# Side-chain swaps in a minibinder against a SiaC family protein

The target is a SiaC family regulatory phosphoprotein domain-containing protein from Sporomusaceae.

Target sequence: MELLYRASTKSSPEVNFNPDTGILKISGQSYPENASAFYQDLFGWLKDYLPAACGKIVVELSLSYMNTSSTKCLMDMIYMLEDAFNTGADICINWHYTAKNRSMRECGEEFREELSVQFNIIPEEPSN

Starting minibinder, 72 residues: MSERERVRREIRLARLVLRRAVGNYLEDHPLSGEIKRLNEELKRLKESPVLDEAKAQEIIARGDEVRAKMAQ

Co-folded model of the target and the binder:
């Protein structure tokens, strides 16, 4: 598997899916002109990666803003991870939020309430 | 995946979208109260022992209309 990297733009997040470390990161904000096209590459990569992964997978999600189409795509991606976990994959999801973005914290809590995969809700504070 | 679980996943998506509208655009926006009310209605439907998909779709559509007004 090759690394999937997308540099952030004003309207799209940074993506760094590293198959060698098992660390999959999405960070920034998301309102691309065509969310389906943007996230389709991520879905295709995950469809190949998740069944073949042998080690721990850590998903780092740090999104400060999402439009409607991006929110749907992210939820679909989270359900792909949940389904992979239910078939035996070793997955942990880390949902990062800032204290001022209470709505994002509550959204992460809503996701976690219905998931079986380990899903951590992590406040963003001054980093160590 | 059951039909009930599919509908519950759709409701969760809608609630996430509504929460983002309040948090991302404006807590003080005149329409933020309507968004919060619609979100509470979806929560009650999700918790109901009888899952009313038609009612859920009605509330989701209203939420889409309100969010479009907030974005103008």
């Amino acid at each position: 598997m090759e690394l999937l990297y997308r540099a952030s733009t004003k309207s799209s997040p940074e993506v760094n899916f590293n198959p060698d470390t098992g660390i999959l990161k999405i960070s920034g904000q998301s309102y691309p002109e065509n969310a389906s096209a943007f996230y389709q590459d991520l879905f295709g990569w995950l469809k190949d990666y998740l069944p073949a992964a042998c080690g721990k997978i850590v998903v780092e999600l740090s999104l400060s803003y999402m439009n409607t189409s991006s929110t749907k795509c992210l939820m679909d991606m989270i359900y792909m991870l949940e389904d992979a976990f239910n078939t035996g994959a070793d997955i942990c999801i880390n949902w990062h939020y800032t204290a001022k973005n209470r709505s994002m914290r509550e959204c992460g809590e809503e996701f976690r309430e219905e998931l079986s995969v380990q899903f951590n809700i992590i406040p963003e504070e001054p980093s160590n | 995946m059951s039909e009930r679980e599919r509908v519950r996943r759709e409701i969760r998506l809608a609630r996430l979208v509504l929460r983002r509208a309040v948090g991302n655009y404006l807590e003080d926006h005149p329409l933020s109260g309507e968004i919060k009310r619609l979100n509470e209605e979806l929560k009650r439907l999700k918790e109901s022992p009888v899952l009313d998909e038609a009612k859920a779709q009605e509330i989701i559509a209203r939420g889409d209309e309100v969010r479009a007004k907030m974005a103008q």

All structures and binding outcomes here are computed, not measured.

## The site

The site on the target is mostly helical. It combines nonpolar residues, including Met66, Met75, Met104, Cys107 and Phe111, with acidic ones: Asp83, Glu106, Glu110, Glu113 and Glu114.

The starting binder meets it mainly through helix 1, where Leu13, Leu16 and Val17 pack against the target and Arg8, Arg9, Arg12, Arg15 and Arg19 form salt bridges. Each design is made from, and compared with, the best one so far, called the reference.

## Tyrosine in place of Arg9, phenylalanine in place of Leu16

With these two swaps in helix 1, predicted binding is worse. In the reference, binder Arg9 lies against target Tyr79 and pairs with Asp83, while binder Leu16 fits against target Cys107, Glu110 and Phe111. The variant cannot be placed reliably, so lost charge and crowding both remain possible causes. The starting design stays the reference.

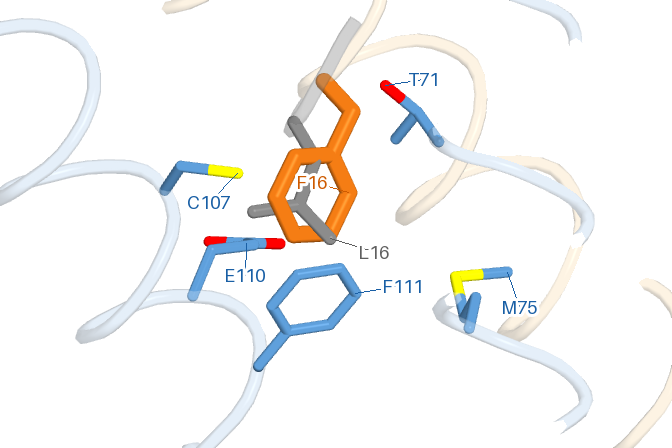
Phenylalanine in place of binder Leu16, with the old side chain gray, the new one orange, and target residues including Cys107, Glu110 and Phe111 blue. Here and below, any dashes link polar atoms that lie close in one sampled model; only those that persist from model to model count as bonds in the text.

## Phenylalanine in place of Arg19

Given phenylalanine here in helix 1, the binder will likely bind far better. Arg19 packs against target Glu106 and forms a salt bridge with Glu110. The ring keeps the packing without the bridge, and binder Arg15 now rests against target Glu110. A rigid, nonpolar side chain may cover this part of the target helix better than a flexible, charged one. This design becomes the reference.

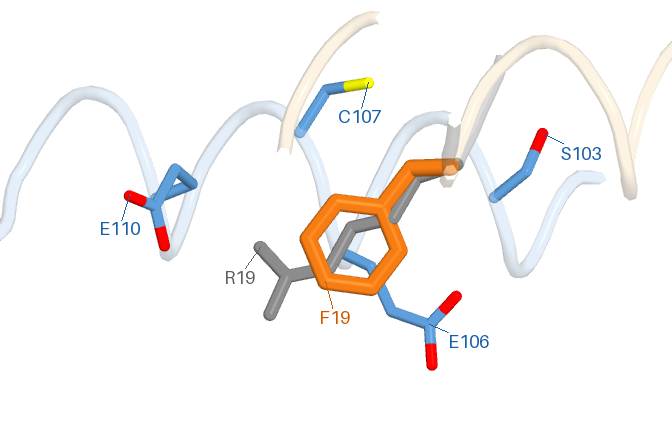
Phenylalanine in place of binder Arg19, beside target Ser103, Glu106, Cys107 and Glu110.

## Serine in place of Phe19, tyrosine in place of Lys46

The modeled complex suggests that these swaps greatly loosen binding. Binder Ser19 trades packing against target Glu106 for a hydrogen bond to Glu110. In binder helix 2, Tyr46 touches and hydrogen-bonds to target Glu114, but the lysine's salt bridges to Glu110 and Glu113 disappear. Binder Arg12 also loses its bridge to target Glu114. Either the missing ring or the missing charge could be responsible, and neither swap is kept.

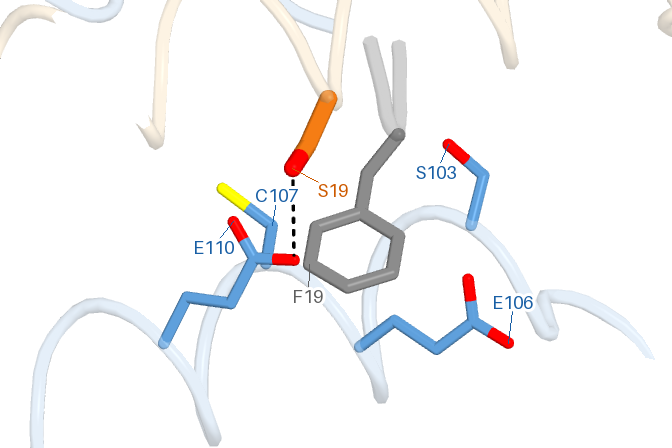
Serine in place of binder Phe19, beside target Ser103, Glu106, Cys107 and Glu110.

## Aspartate in place of Arg9

The sequence containing this aspartate is predicted to bind far more loosely. Asp9 still lies against target Tyr79 and even adds a hydrogen bond to it, while binder Arg12 loses one to the backbone of target Glu110. The likely trouble is a negative charge brought toward an already acidic surface. Arg9 stays.

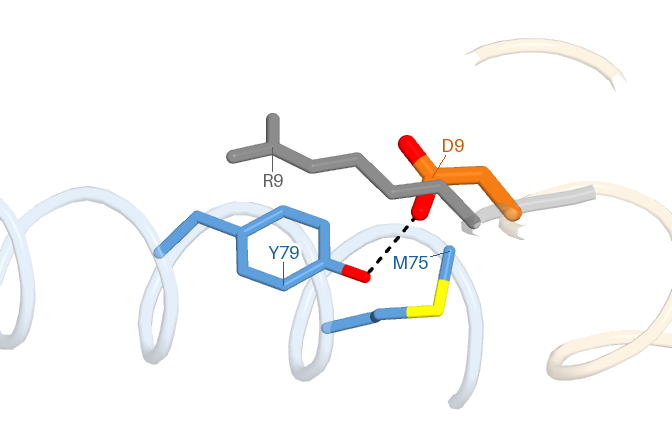
Aspartate in place of binder Arg9, with target Met75 and Tyr79.

## Histidine in place of Arg15

With histidine at this helix 1 position, computed binding is far worse. Arg15 both packs against target Glu110 and forms a salt bridge with it. No dependable pose emerges for the variant, but histidine, shorter and mostly uncharged, is probably a poor substitute in that pairing. The swap is dropped.

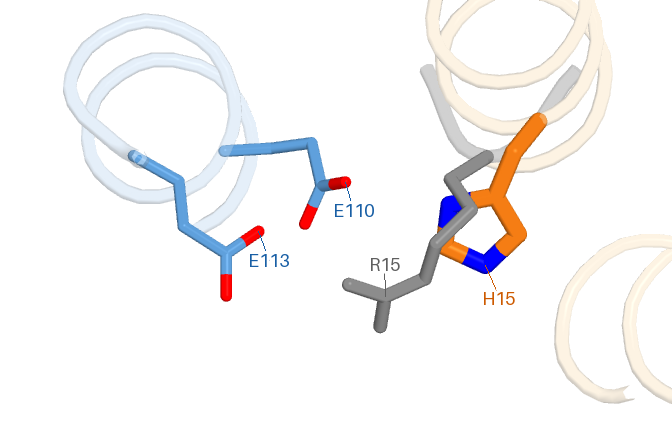
Histidine in place of binder Arg15, with target Glu110 and Glu113.

## Methionine in place of Val17

If the binder is given methionine here in helix 1, it is expected to bind worse. Val17 touches target Thr68, and the longer methionine reaches Thr71 as well. The contacts do not explain the loss, though holding a flexible side chain still may cost more than the extra packing returns. Val17 stays.

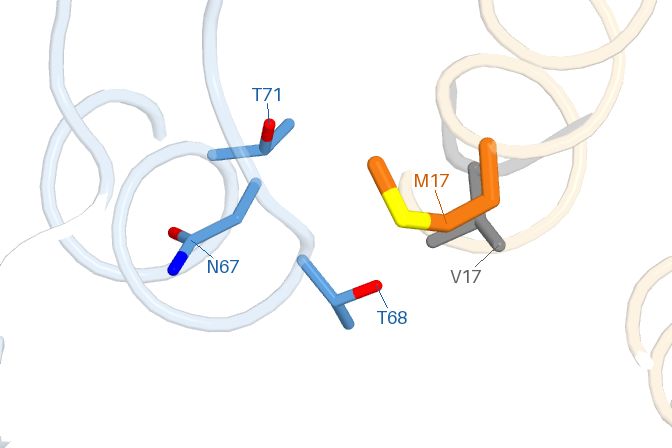
Methionine in place of binder Val17, near target Asn67, Thr68 and Thr71.

## Aspartate in place of Leu16

Modeling suggests that this swap loosens binding sharply. Leu16 sits among target Thr71, Cys107, Glu110 and Phe111. The variant's position on the target is uncertain, but keeping the same fit would presumably strip water from a carboxylate and put it next to another acid. The reference keeps its leucine.

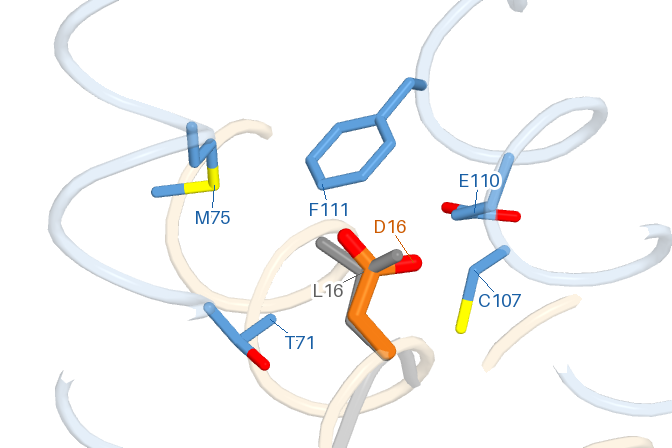
Aspartate in place of binder Leu16, laid onto the reference pose among target Thr71, Met75, Cys107, Glu110 and Phe111.

## Histidine in place of Asn24

The sequence containing this histidine binds about as tightly as the reference in the prediction. Asn24, at the end of helix 1, rests against target Tyr65. Histidine only grazes that ring, while binder Arg20 gains a hydrogen bond to it. These small changes may offset each other, and the reference is unchanged.

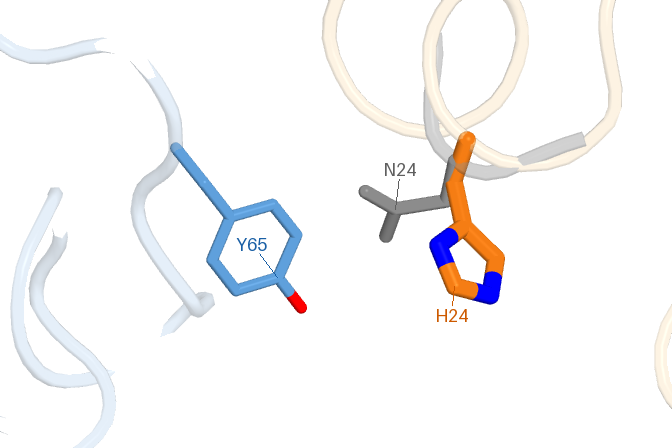
Histidine in place of binder Asn24, beside target Tyr65.

## Aspartate in place of Leu13

With aspartate at this helix 1 position, predicted binding is far worse. Leu13 packs against target Lys72 and Met75, and the variant yields no trustworthy complex. Although a lysine might seem a good partner for an acid, the leucine probably uses its hydrocarbon stem, together with the methionine, as a nonpolar surface. Leu13 stays.

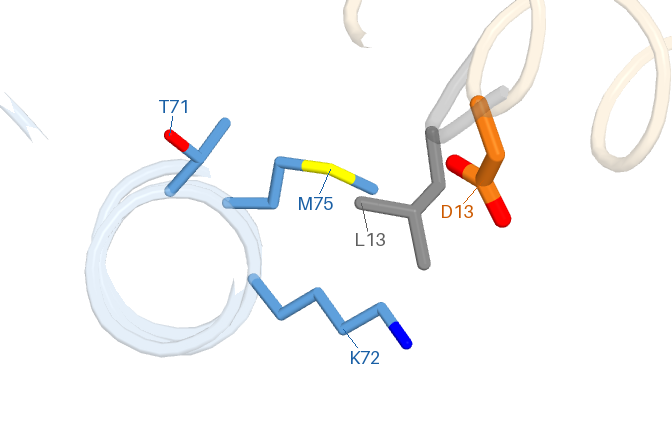
Aspartate in place of binder Leu13, with target Thr71, Lys72 and Met75.

## Aspartate in place of Phe19, serine in place of Pro49

Given both swaps, the binder is expected to bind far worse. Phe19 lies against target Glu106, whereas Pro49, in a binder loop, has no lasting contact with the target. The new contacts cannot be read with confidence. Repulsion between binder Asp19 and target Glu106 is plausible, but a more flexible loop could also contribute. Neither swap carries forward.

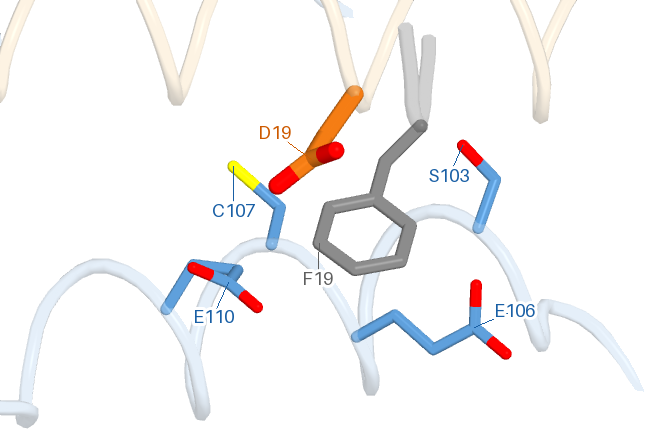
Aspartate in place of binder Phe19, beside target Ser103, Glu106, Cys107 and Glu110.

## Phenylalanine in place of Arg9, proline in place of Arg12

The model suggests that this pair greatly weakens binding. Both arginines contact target Tyr79. Arg12 also forms salt bridges with target Glu110 and Glu114 and hydrogen bonds to the target backbone. Proline lacks a backbone amide hydrogen and may distort helix 1, but the variant has no reliable pose and the two effects cannot be separated. The reference stands.

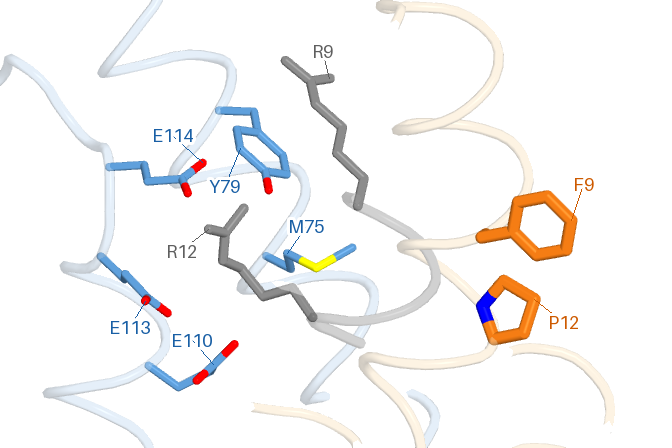
Proline in place of binder Arg12 and phenylalanine in place of Arg9, laid onto the reference pose near target Tyr79, Glu110 and Glu114.

## Glutamate in place of Arg9

The sequence containing this glutamate is computed to bind far more loosely. Glu9 replaces packing against target Tyr79 with a hydrogen bond and comes close to the negative charge of target Glu114. Binder Phe19 gains some packing, while binder Leu16 loses touch with target Thr71. As with aspartate, charge repulsion is a reasonable explanation, and Arg9 stays.

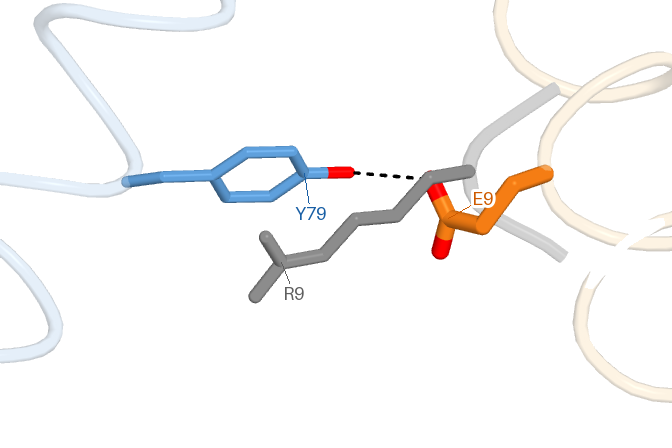
Glutamate in place of binder Arg9, beside target Tyr79.

## Tyrosine in place of Glu47

With tyrosine here in helix 2, predicted binding is essentially unaffected. Glu47 sits close to another acid, target Glu113, and tyrosine turns that encounter into a hydrogen bond. However, binder Glu5 now approaches target Glu114, so one repulsion may simply replace another. The swap is not kept.

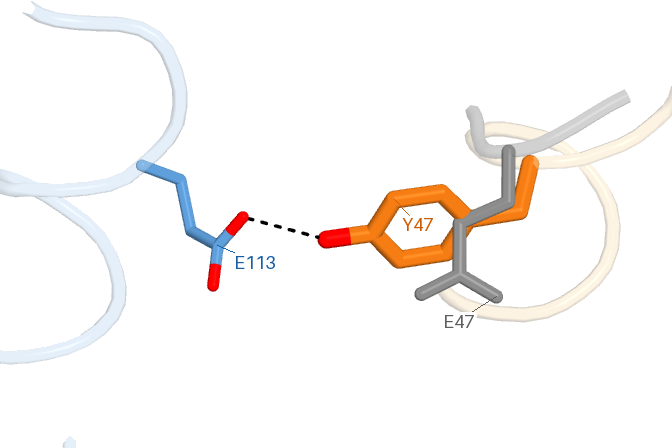
Tyrosine in place of binder Glu47, beside target Glu113.

## Phenylalanine in place of Arg12

If the binder is given this phenylalanine, it is expected to bind about the same. The arginine's hydrogen bonds and salt bridges give way to packing against target Met75, Glu110, Phe111 and Glu114, and binder Lys46 shifts a bridge from target Glu110 to Glu114. Nonpolar contact apparently makes up for the whole polar network. The reference is unchanged.

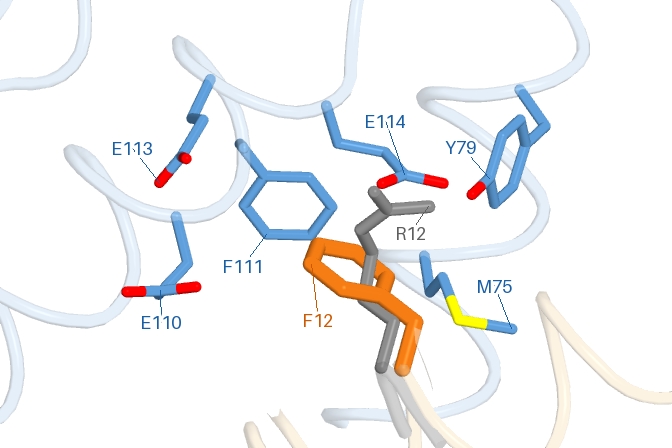
Phenylalanine in place of binder Arg12, among target Met75, Tyr79, Glu110, Phe111 and Glu114.

## Valine in place of Arg12

The modeled complex suggests that valine greatly tightens binding. In place of the arginine's network, Val12 simply packs against target Glu114. Elsewhere, binder Arg9 gains a salt bridge to target Asp83, binder Arg20 reaches target Met104, and binder Lys46 settles against target Glu114.

A compact side chain may let the helix seat better than either bulky arginine or phenylalanine does, without the backbone strain expected of proline. This design, carrying Val12 and Phe19, becomes the reference.

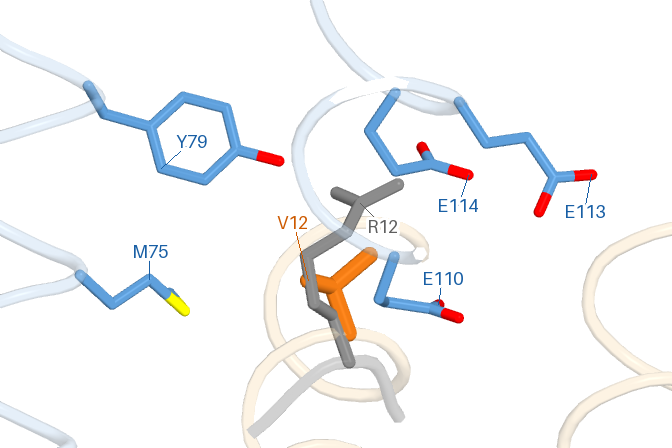
Valine in place of binder Arg12, among target Met75, Tyr79, Glu110, Glu113 and Glu114.

## Leucine in place of Arg20, glycine in place of Leu26

The sequence containing both swaps is predicted to bind more tightly. Arg20, in helix 1, hydrogen-bonds to target Ser103 and lies against Met104 and Cys107. Leucine gives up the hydrogen bond but extends the packing to target Met66 and Thr71. Binder position 26, in a loop, makes no steady target contact before or after.

The backbones of binder Phe19 and Gly23 now hydrogen-bond to target Ser103, although some contacts are lost, including the bridge from binder Arg9 to target Asp83. Leucine plausibly suits this methionine-rich patch, but neither swap is tested alone, so the gain belongs to the pair. Both are kept.

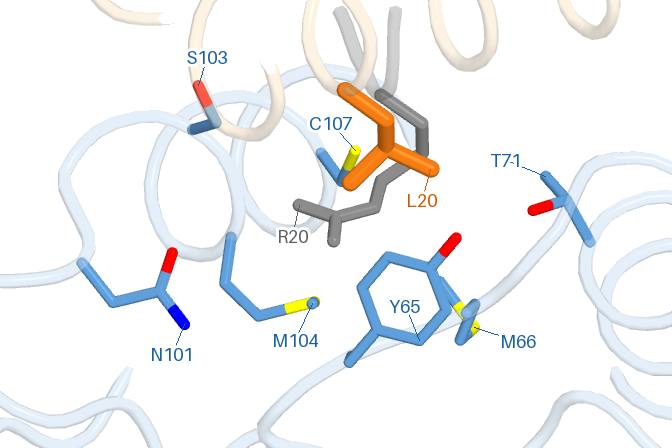
Leucine in place of binder Arg20, among target Met66, Thr71, Ser103, Met104 and Cys107.

## What this target wants from a binder

The best design has valine in place of Arg12, phenylalanine in place of Arg19, leucine in place of Arg20 and glycine in place of Leu26. It is predicted to bind far better than the start, with a confidently modeled interface.

Final sequence: MSERERVRREIVLARLVLFLAVGNYGEDHPLSGEIKRLNEELKRLKESPVLDEAKAQEIIARGDEVRAKMAQ

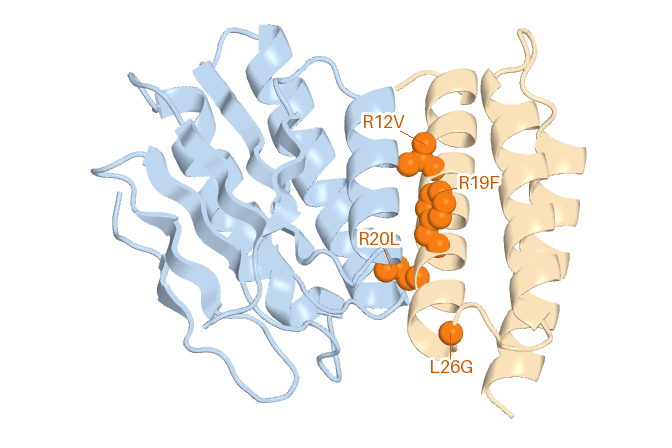
The whole final complex, with the target pale blue, the binder pale orange and side chains that differ from the start as orange spheres.

The predictions favor a nonpolar face on binder helix 1. Leu13 meets target Lys72 and Met75, Leu16 meets target Cys107 and Phe111, and Phe19 covers target Glu106 and Cys107. At binder position 12, compact valine is preferred over arginine or phenylalanine. Binder Leu20, against target Met66 and Met104, is favored at least in company with Gly26.

Around that face, the predictions favor keeping positive charge. Binder Arg8, Arg15 and Lys46 pair with the cluster of target Glu110, Glu113 and Glu114, although Arg8 is never varied, and binder Arg9 lies against target Tyr79.

They disfavor acids at binder positions 9, 13 and 16, histidine at 15 and methionine at 17. Proline at 12 and serine or aspartate at 19 also look risky, though each appears only alongside another swap. Across these models, matching a side chain's size and polarity to its surroundings seems to matter more than adding hydrogen bonds.